Interviewer: The target is the Protein IMPACT homolog from Crassostrea, possibly just one domain of it: MYITGKSVEDNGNRFIGHATTAISYKQIRKSIVEVMRKEGVPSATHNVYAFRFQGQDGTIHEGSDDDGEYGAGRHLLKSLTDHEINNVLVIVSRWFSGNKLGPRRFTHISEVGLSAAKKLANNGLRKCIVLIPQ

The starting binder is a nanobody, numbered sequentially along its chain: QVQLQESGGGLVQAGGSLRLSCAVSGSTVSSLDMGWYRQAPGKQREFVASIVLRRFTDYRDSVKGRFTISRDNAKNTVYLQMNSLKPEDTAVYYCNAIDPLNPDSDDEIDYWGQGTQVTVSS

A model of the two together, with the target as the first chain:
């Protein structure tokens, strides 16, 4: 199941993030389908995603997809890495208004993506698998 | 019931190329989440590549840029194009399918092929 974070609107552009726990490529594949079934999400101009999970052997597995928002997938992945967020798939939906935002679009993508990931961690009080080194 | 049949494996020199095929029967390839896994002797089966919803592709880091997953809906077939092959790519390669639209089960339904051997000599 996935958690939806806050939304951002800027000059008619809408951004919203979705996050789910994922610890395998099988879960990544299944979770993409689940989020893409949500009403409104298939109509988004871009559905950017990034994931990062640790396998049982300790190996880190990462991936991202821009879905036409050039550079956004890697940007979102870097945001997860910089915040030490693991065992998660994050999808950010953007509806393009016709009004370009330049670099601000990456700020929004990170913001709504992290919002969903952090909300997921809070809602999974007992069983959150987000690994934060201390 | 969905059935998967791999072909195209073989022996190839390092730096060479192979194209694996996975013929799908019992469903249409476009309605399935398709992927490739591999298993070397004494190792666990590992993810290689996937194509989800006809457009979202992912690759294991060690094969990114060298391998390409694709599908041909007319032939109901998924391919794995493997370029710049290395000895560490030696494994049995398995085609995998997941039915994302199975509304009557909480259990995932995975379909697996029998595998095809890829051997890369140095």
């Amino acid at each position: 199941m996935y958690i939806t974070g806050k939304s951002v609107e800027d000059n008619g552009n809408r951004f919203i993030g979705h996050a789910t726990t994922a610890i395998s490529y099988k879960q990544i594949r299944k979770s993409i389908v689940e989020v893409m079934r949500k009403e409104g999400v298939p109509s988004a101009t871009h559905n950017v995603y990034a994931f990062r999970f640790q396998g049982q052997d300790g190996t880190i597995h990462e991936g991202s997809d821009d879905d036409g928002e050039y550079g956004a997938g890697r940007h979102l992945l870097k945001s997860l890495t910089d915040h030490e967020i693991n065992n998660v798939l994050v999808i950010v939906s953007r509806w393009f208004s016709g009004n370009k935002l330049g670099p601000r679009r990456f700020t929004h993508i990170s913001e709504v993506g992290l919002s969903a990931a952090k909300k997921l961690a809070n809602n999974g009080l007992r069983k959150c698998i987000v690994l934060i080194p201390q | 019931q969905v059935q998967l049949q791999e072909s195209g494996g073989g022996l190839v020199q390092a730096g060479g190329s192979l194209r694996l095929s996975c013929a799908v029967s019992g469903s249409t390839v476009s309605s399935l989440d398709m992927g490739w896994y591999r298993q070397a002797p004494g190792k666990q089966r590992e993810f290689v590549a996937s194509i989800v919803l006809r457009r979202f592709t992912d690759y294991r880091d060690s094969v990114k840029g060298r391998f390409t997953i694709s599908r041909d809906n007319a032939k109901n077939t998924v391919y794995l194009q493997m370029n710049s092959l290395k000895p560490e790519d030696t494994a049995v390669y398995y085609c995998n399918a997941i039915d994302p639209l199975n509304p009557d089960s909480d259990d995932e339904i995975d379909y697996w092929g029998q595998g095809t051997q890829v051997t890369v000599s140095s």

Where do they meet?

Designer: Along a helical stretch of the target from Tyr25 to Arg37, at strands carrying Tyr49 and Phe51, and around Asp67 in a loop. All structures and outcomes here are computed, not measured. Each design is compared with the best so far, the parent sequence.

Interviewer: What does P100W do? The binder's Pro100, in CDR3, rests on target Val33, and its backbone hydrogen-bonds to target Arg37.

Designer: This design is predicted to bind worse. No reliable binding arrangement emerges, so contacts cannot tell us why. The parent sequence stays.

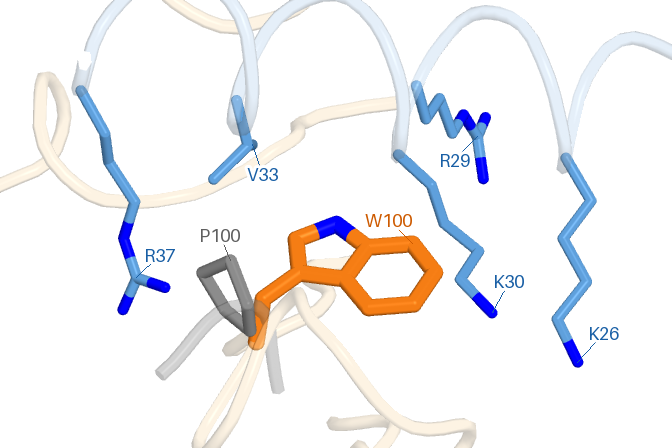
P100W beside target Lys26, Arg29, Lys30, Val33 and Arg37, with the old side chain gray, the new one orange and target residues blue. Each close-up shows one of several predicted models, with close polar atoms joined by dashes; some don't hold up in repeat predictions, and the text doesn't count them.

Interviewer: And I98L, where CDR3's Ile98 lies against target Lys26 and Arg29?

Designer: The prediction is worse binding, again with an uncertain placement. Leucine is just as hydrophobic but branches differently, so shape may matter. Ile98 remains.

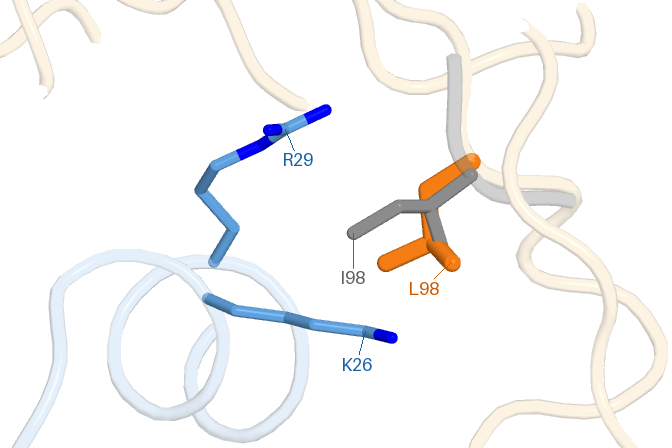
I98L with target Lys26 and Arg29.

Interviewer: In CDR2, Asp58 hydrogen-bonds to target Tyr49 and touches both it and Phe51. What about D58L?

Designer: It is predicted to bind far better and becomes the parent sequence. Leucine contacts target Ile28 and Tyr49, while the backbone of binder Thr57 gains a hydrogen bond to Tyr49. Burying a charge in this largely hydrophobic patch is probably costly, and leucine avoids that cost.

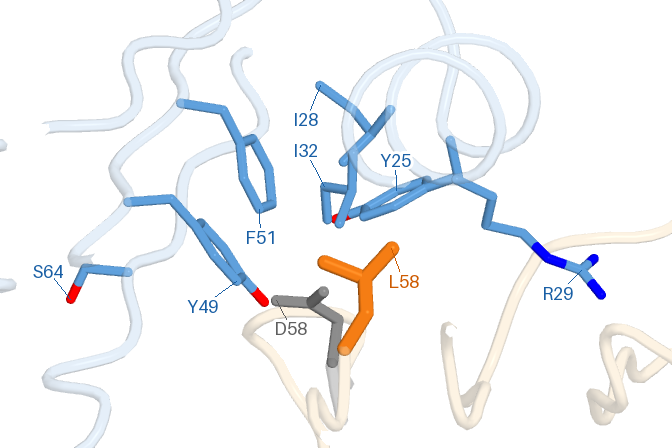
D58L among target Tyr25, Ile28, Arg29, Ile32, Tyr49 and Phe51.

Interviewer: The binder's neighboring Tyr59 only grazes target Tyr25. How does Y59F fare?

Designer: Predicted binding is about the same, so Tyr59 stays. Phenylalanine makes the same glancing contact, suggesting the hydroxyl contributes little.

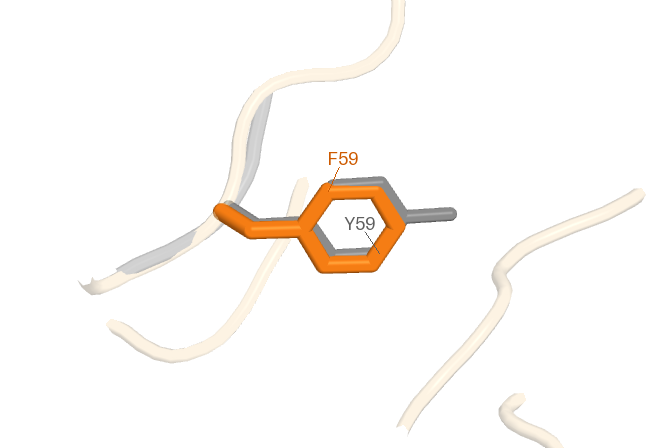
Y59F, with no target residue near enough to be drawn.

Interviewer: R55L replaces CDR2's Arg55, which forms a salt bridge with target Asp67. What happens?

Designer: The design is predicted to bind worse and is dropped. Leucine finds no lasting contact, and binder Phe56 also loses touch with Asp67. The charge pair probably helps hold this loop against the target.

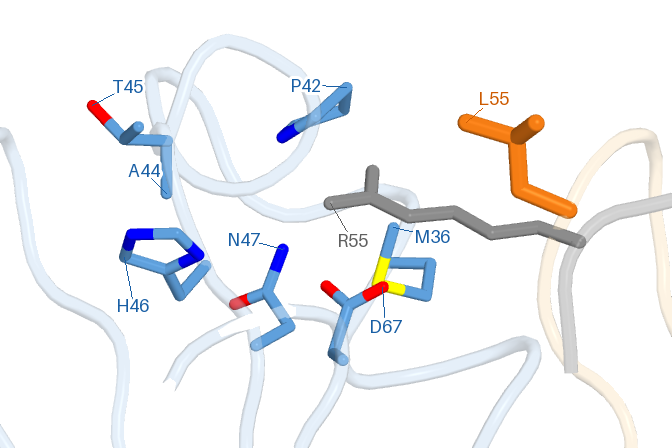
R55L near target Met36, Ala44, Asn47 and Asp67.

Interviewer: Gly35, in CDR1, just brushes target Arg29. What does G35T change?

Designer: Predicted binding hardly moves, and glycine is kept. Threonine makes no consistent contact. Arg29 loses hydrogen bonds to the binder's Asp33 backbone and Asn96, along with its packing against binder Ser50. The contacts don't explain why those losses cost so little.

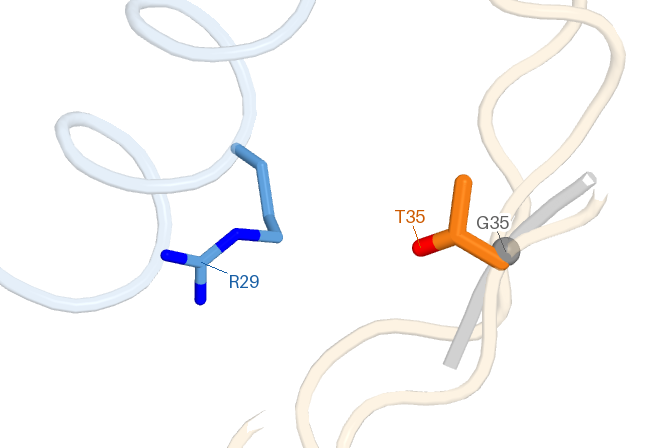
G35T with target Arg29.

Interviewer: That CDR1 residue Asp33 has both a backbone hydrogen bond and a salt bridge to target Arg29. What about D33W?

Designer: It is predicted to bind far worse, so aspartate stays. Tryptophan keeps the backbone bond and reaches target Val33, and binder Ser50 gains a hydrogen bond to Arg29. But the salt bridge is gone, and these gains apparently cannot replace a negative charge beside the arginine.

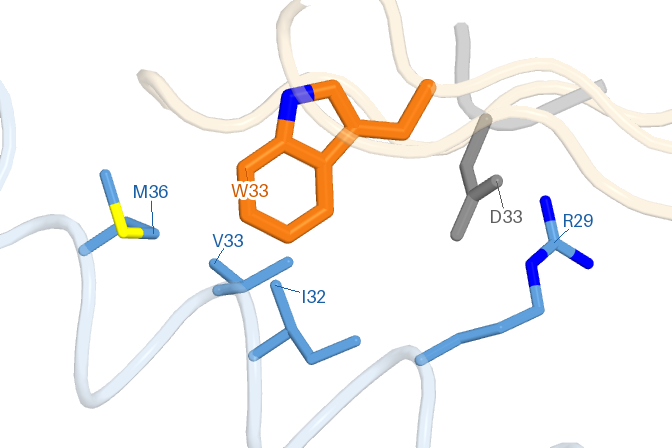
D33W with target Arg29, Ile32, Val33 and Met36.

Interviewer: Back at binder Gly35, with its faint contact to target Arg29, how does G35W do?

Designer: Far worse binding is predicted, with no dependable placement, and it is set aside. Since threonine is tolerated, there may be room for a small side chain but not a bulky ring.

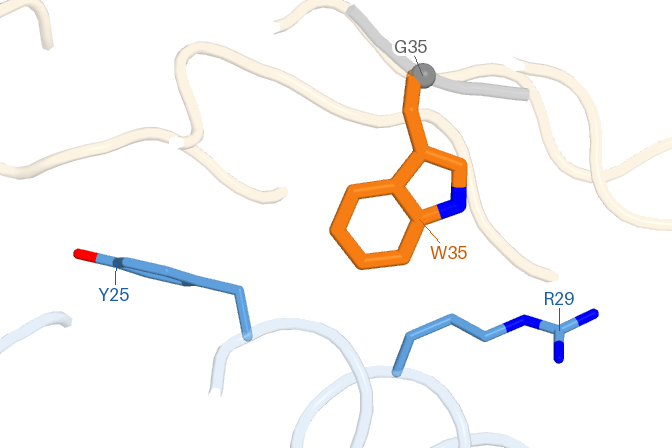
G35W with target Tyr25 and Arg29.

Interviewer: And R55I, at the binder arginine paired with target Asp67?

Designer: This one is predicted to bind worse, so Arg55 remains. Isoleucine only skims target Met36, and binder Phe56 again loses Asp67. As with leucine, the missing charge and reach are the likely cause.

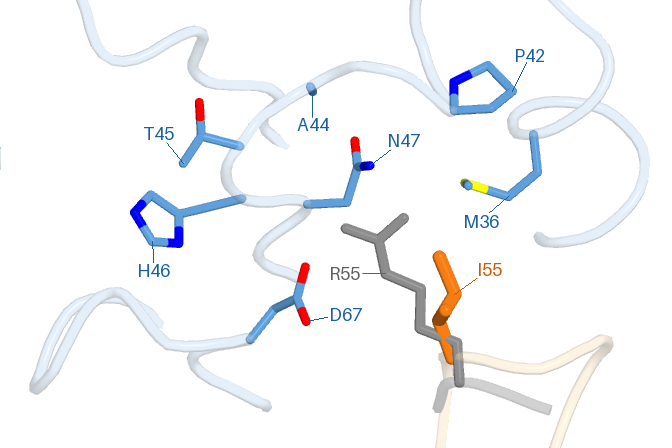
R55I near target Met36, Ala44, Asn47 and Asp67.

Interviewer: Binder Leu58 sits against target Ile28 and Tyr49. What comes of L58W?

Designer: The design is predicted to bind far worse, and Leu58 stays. The complex has no well-defined arrangement. Tryptophan is hydrophobic too, but probably too large for this space.

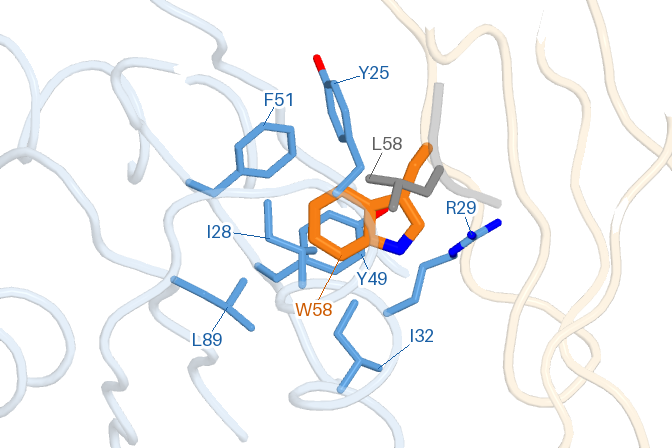
L58W among target Tyr25, Ile28, Ile32, Tyr49 and Phe51.

Interviewer: CDR3's Glu108 leans on target Lys30 and forms a salt bridge with it. What about E108Y?

Designer: Predicted binding is essentially unchanged, and the replacement is not kept. Tyrosine still lies against Lys30. Either that packing compensates or the salt bridge is worth little.

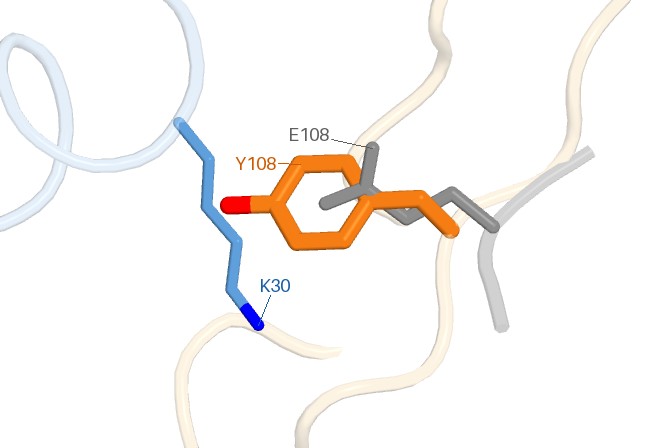
E108Y with target Lys30.

Interviewer: How does P100W do in the parent sequence carrying Leu58, where binder Pro100 has no persistent target contact?

Designer: Here it is predicted to bind better, and it becomes the parent sequence. Tryptophan spreads over target Lys26, Arg29, Lys30 and Val33. Lysine and arginine have long hydrocarbon stems that suit a broad ring. The same replacement hurts the prediction alongside Asp58, so Leu58 may settle the binder enough for the ring to help.

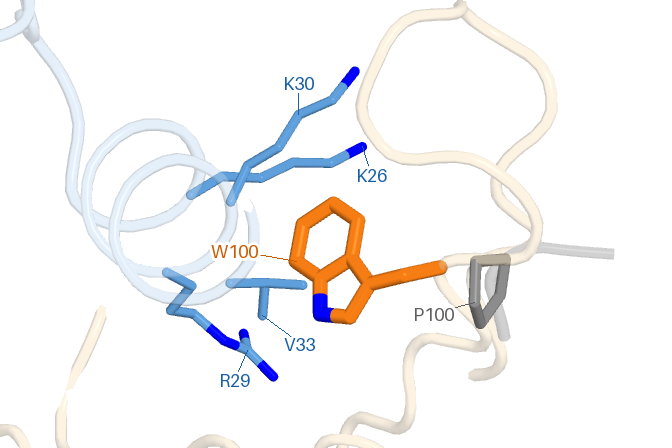
P100W with target Lys26, Arg29, Lys30 and Val33.

Interviewer: Binder Leu58 now touches target Tyr25, Ile28, Tyr49 and Phe51. What does L58Q do?

Designer: The prediction is far worse binding, so leucine is retained. No trustworthy placement emerges. Glutamine is near leucine in size, which suggests that its polar amide is the problem.

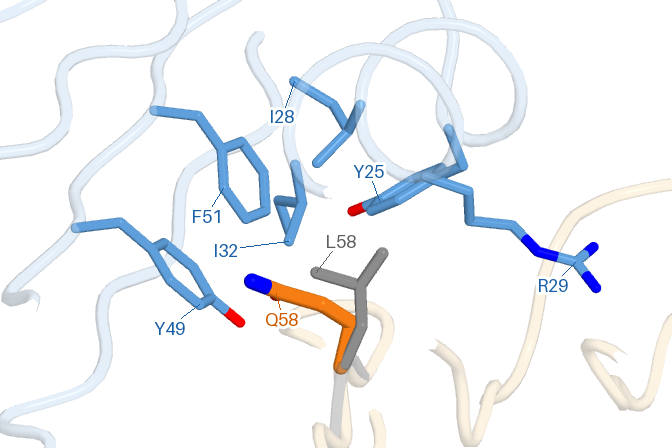
L58Q laid onto the earlier design's pose, among target Tyr25, Ile28, Ile32, Tyr49 and Phe51.

Interviewer: In CDR2, Val52 contacts target Arg29 and Ile32. And V52Y?

Designer: It is predicted to bind better and is carried forward as the parent sequence. Tyrosine reaches target Val33 and Met36, which binder Leu53 stops touching, and binder Phe56 leaves target Ile32. The binder also gains contacts: Phe47 with target Arg29, Arg60 with target Tyr25, and a hydrogen bond from Arg55 to the target's Ala44 backbone. The ring may cover this hydrophobic stretch well, though the wider rearrangement could contribute.

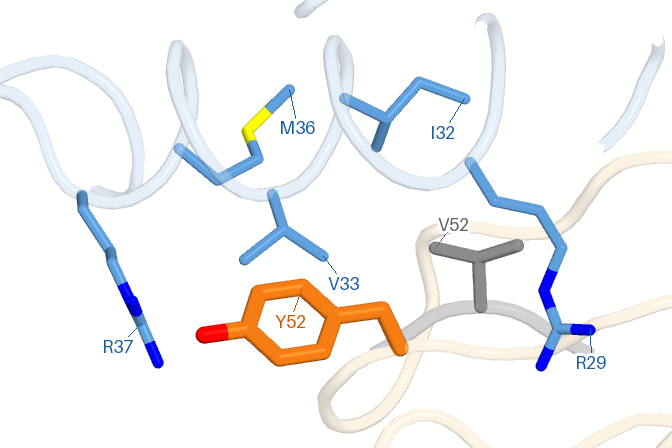
V52Y with target Arg29, Ile32, Val33, Met36 and Arg37.

Interviewer: What about W100E, given that binder Trp100 covers target Lys26, Arg29, Lys30 and Val33?

Designer: That design is predicted to bind far worse, and tryptophan stays. Glutamate touches Val33 and its backbone hydrogen-bonds to target Arg37, while binder Phe56 picks up target Tyr49. It forms no salt bridge despite the positive charges nearby, so broad packing seems more useful here than an opposite charge.

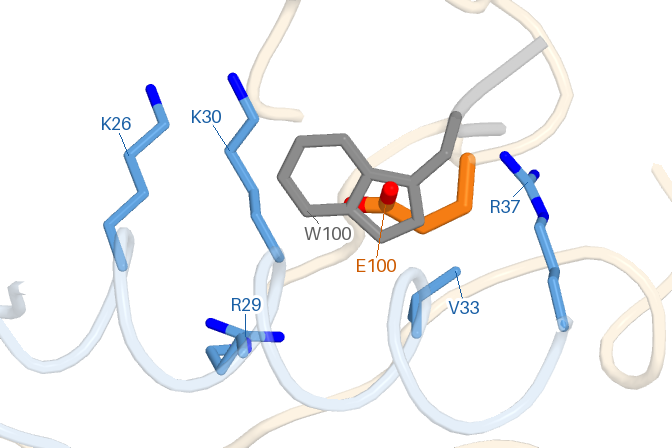
W100E with target Lys26, Arg29, Lys30, Val33 and Arg37.

Interviewer: Binder Arg55 now hydrogen-bonds to the target's Ala44 backbone, besides packing and pairing with Asp67. How does R55I fare in this setting?

Designer: It is predicted to bind far worse and is discarded. Isoleucine scarcely reaches Asp67. Binder Tyr52 loses target Met36, and binder Asp61 loses hydrogen bonds to target Tyr25 and His61. Binder Leu53 regains Met36, and binder Phe56 meets target Ile32 and Tyr49, without making up the difference. The larger penalty may reflect the arginine's extra role in this parent sequence.

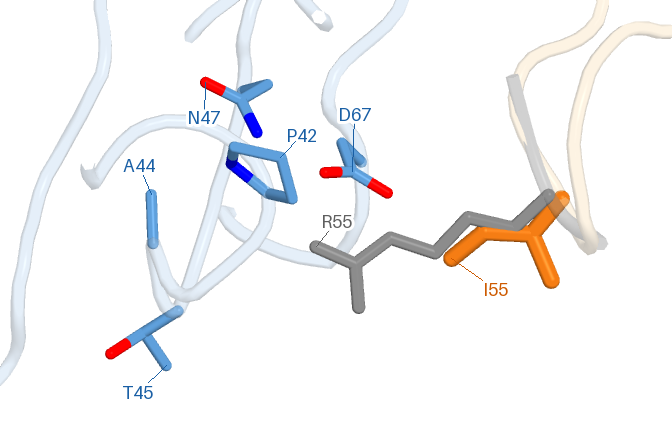
R55I near target Ala44, Thr45, Asn47 and Asp67.

Interviewer: And L58S, with binder Leu58 nestled among target Tyr25, Ile28, Arg29, Tyr49 and Phe51?

Designer: Far worse binding is predicted, without a credible placement, so leucine remains. Small, polar serine probably leaves the patch unfilled.

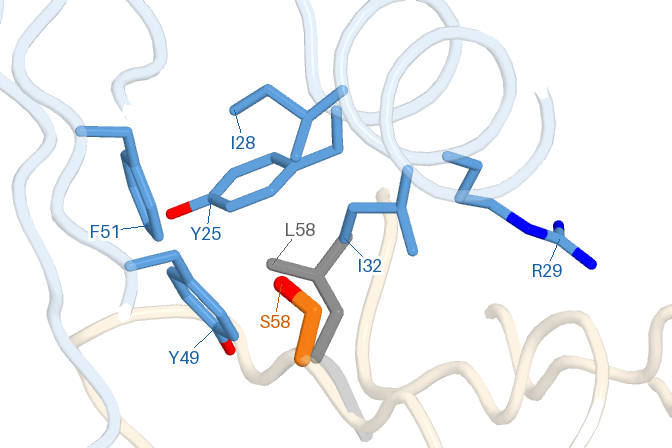
L58S laid onto the earlier design's pose, among target Tyr25, Ile28, Arg29, Tyr49 and Phe51.

Interviewer: Which design comes out best overall?

Designer: V52Y+D58L+P100W, which has a confidently modelled interface and is predicted to bind far better than the start: QVQLQESGGGLVQAGGSLRLSCAVSGSTVSSLDMGWYRQAPGKQREFVASIYLRRFTLYRDSVKGRFTISRDNAKNTVYLQMNSLKPEDTAVYYCNAIDWLNPDSDDEIDYWGQGTQVTVSS

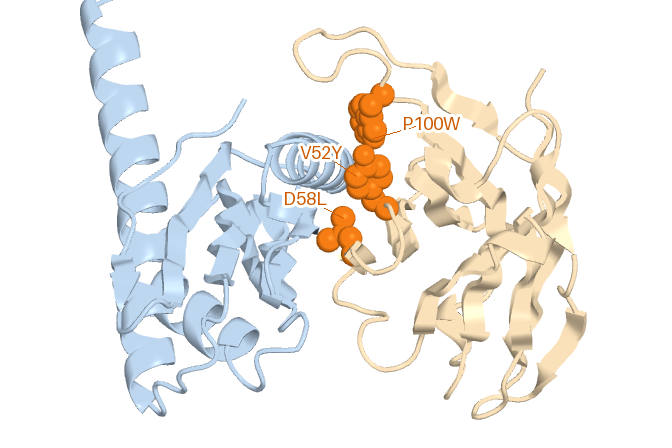
The whole final complex, with the target pale blue, the binder pale orange and the side chains that differ from the start as orange spheres.

Interviewer: So what does this target want from a binder?

Designer: The predictions favor a medium-sized hydrophobic side chain at binder position 58, against target Tyr25, Ile28, Tyr49 and Phe51. Leucine does far better there than the charged, polar or bulky alternatives tried. They also favor aromatic rings on the helical stretch: Tyr52 over target Val33 and Met36 and, with Leu58 in place, Trp100 across target Lys26, Arg29, Lys30 and Val33.

Around that packing, they favor keeping binder Asp33 paired with target Arg29, and binder Arg55 with target Asp67. Binder positions 59 and 108 tolerate the replacements tried. The changes to avoid are hydrophobic replacements for Asp33 or Arg55, a large side chain at binder position 35, glutamate at 100 and, at least in the starting design, leucine at 98.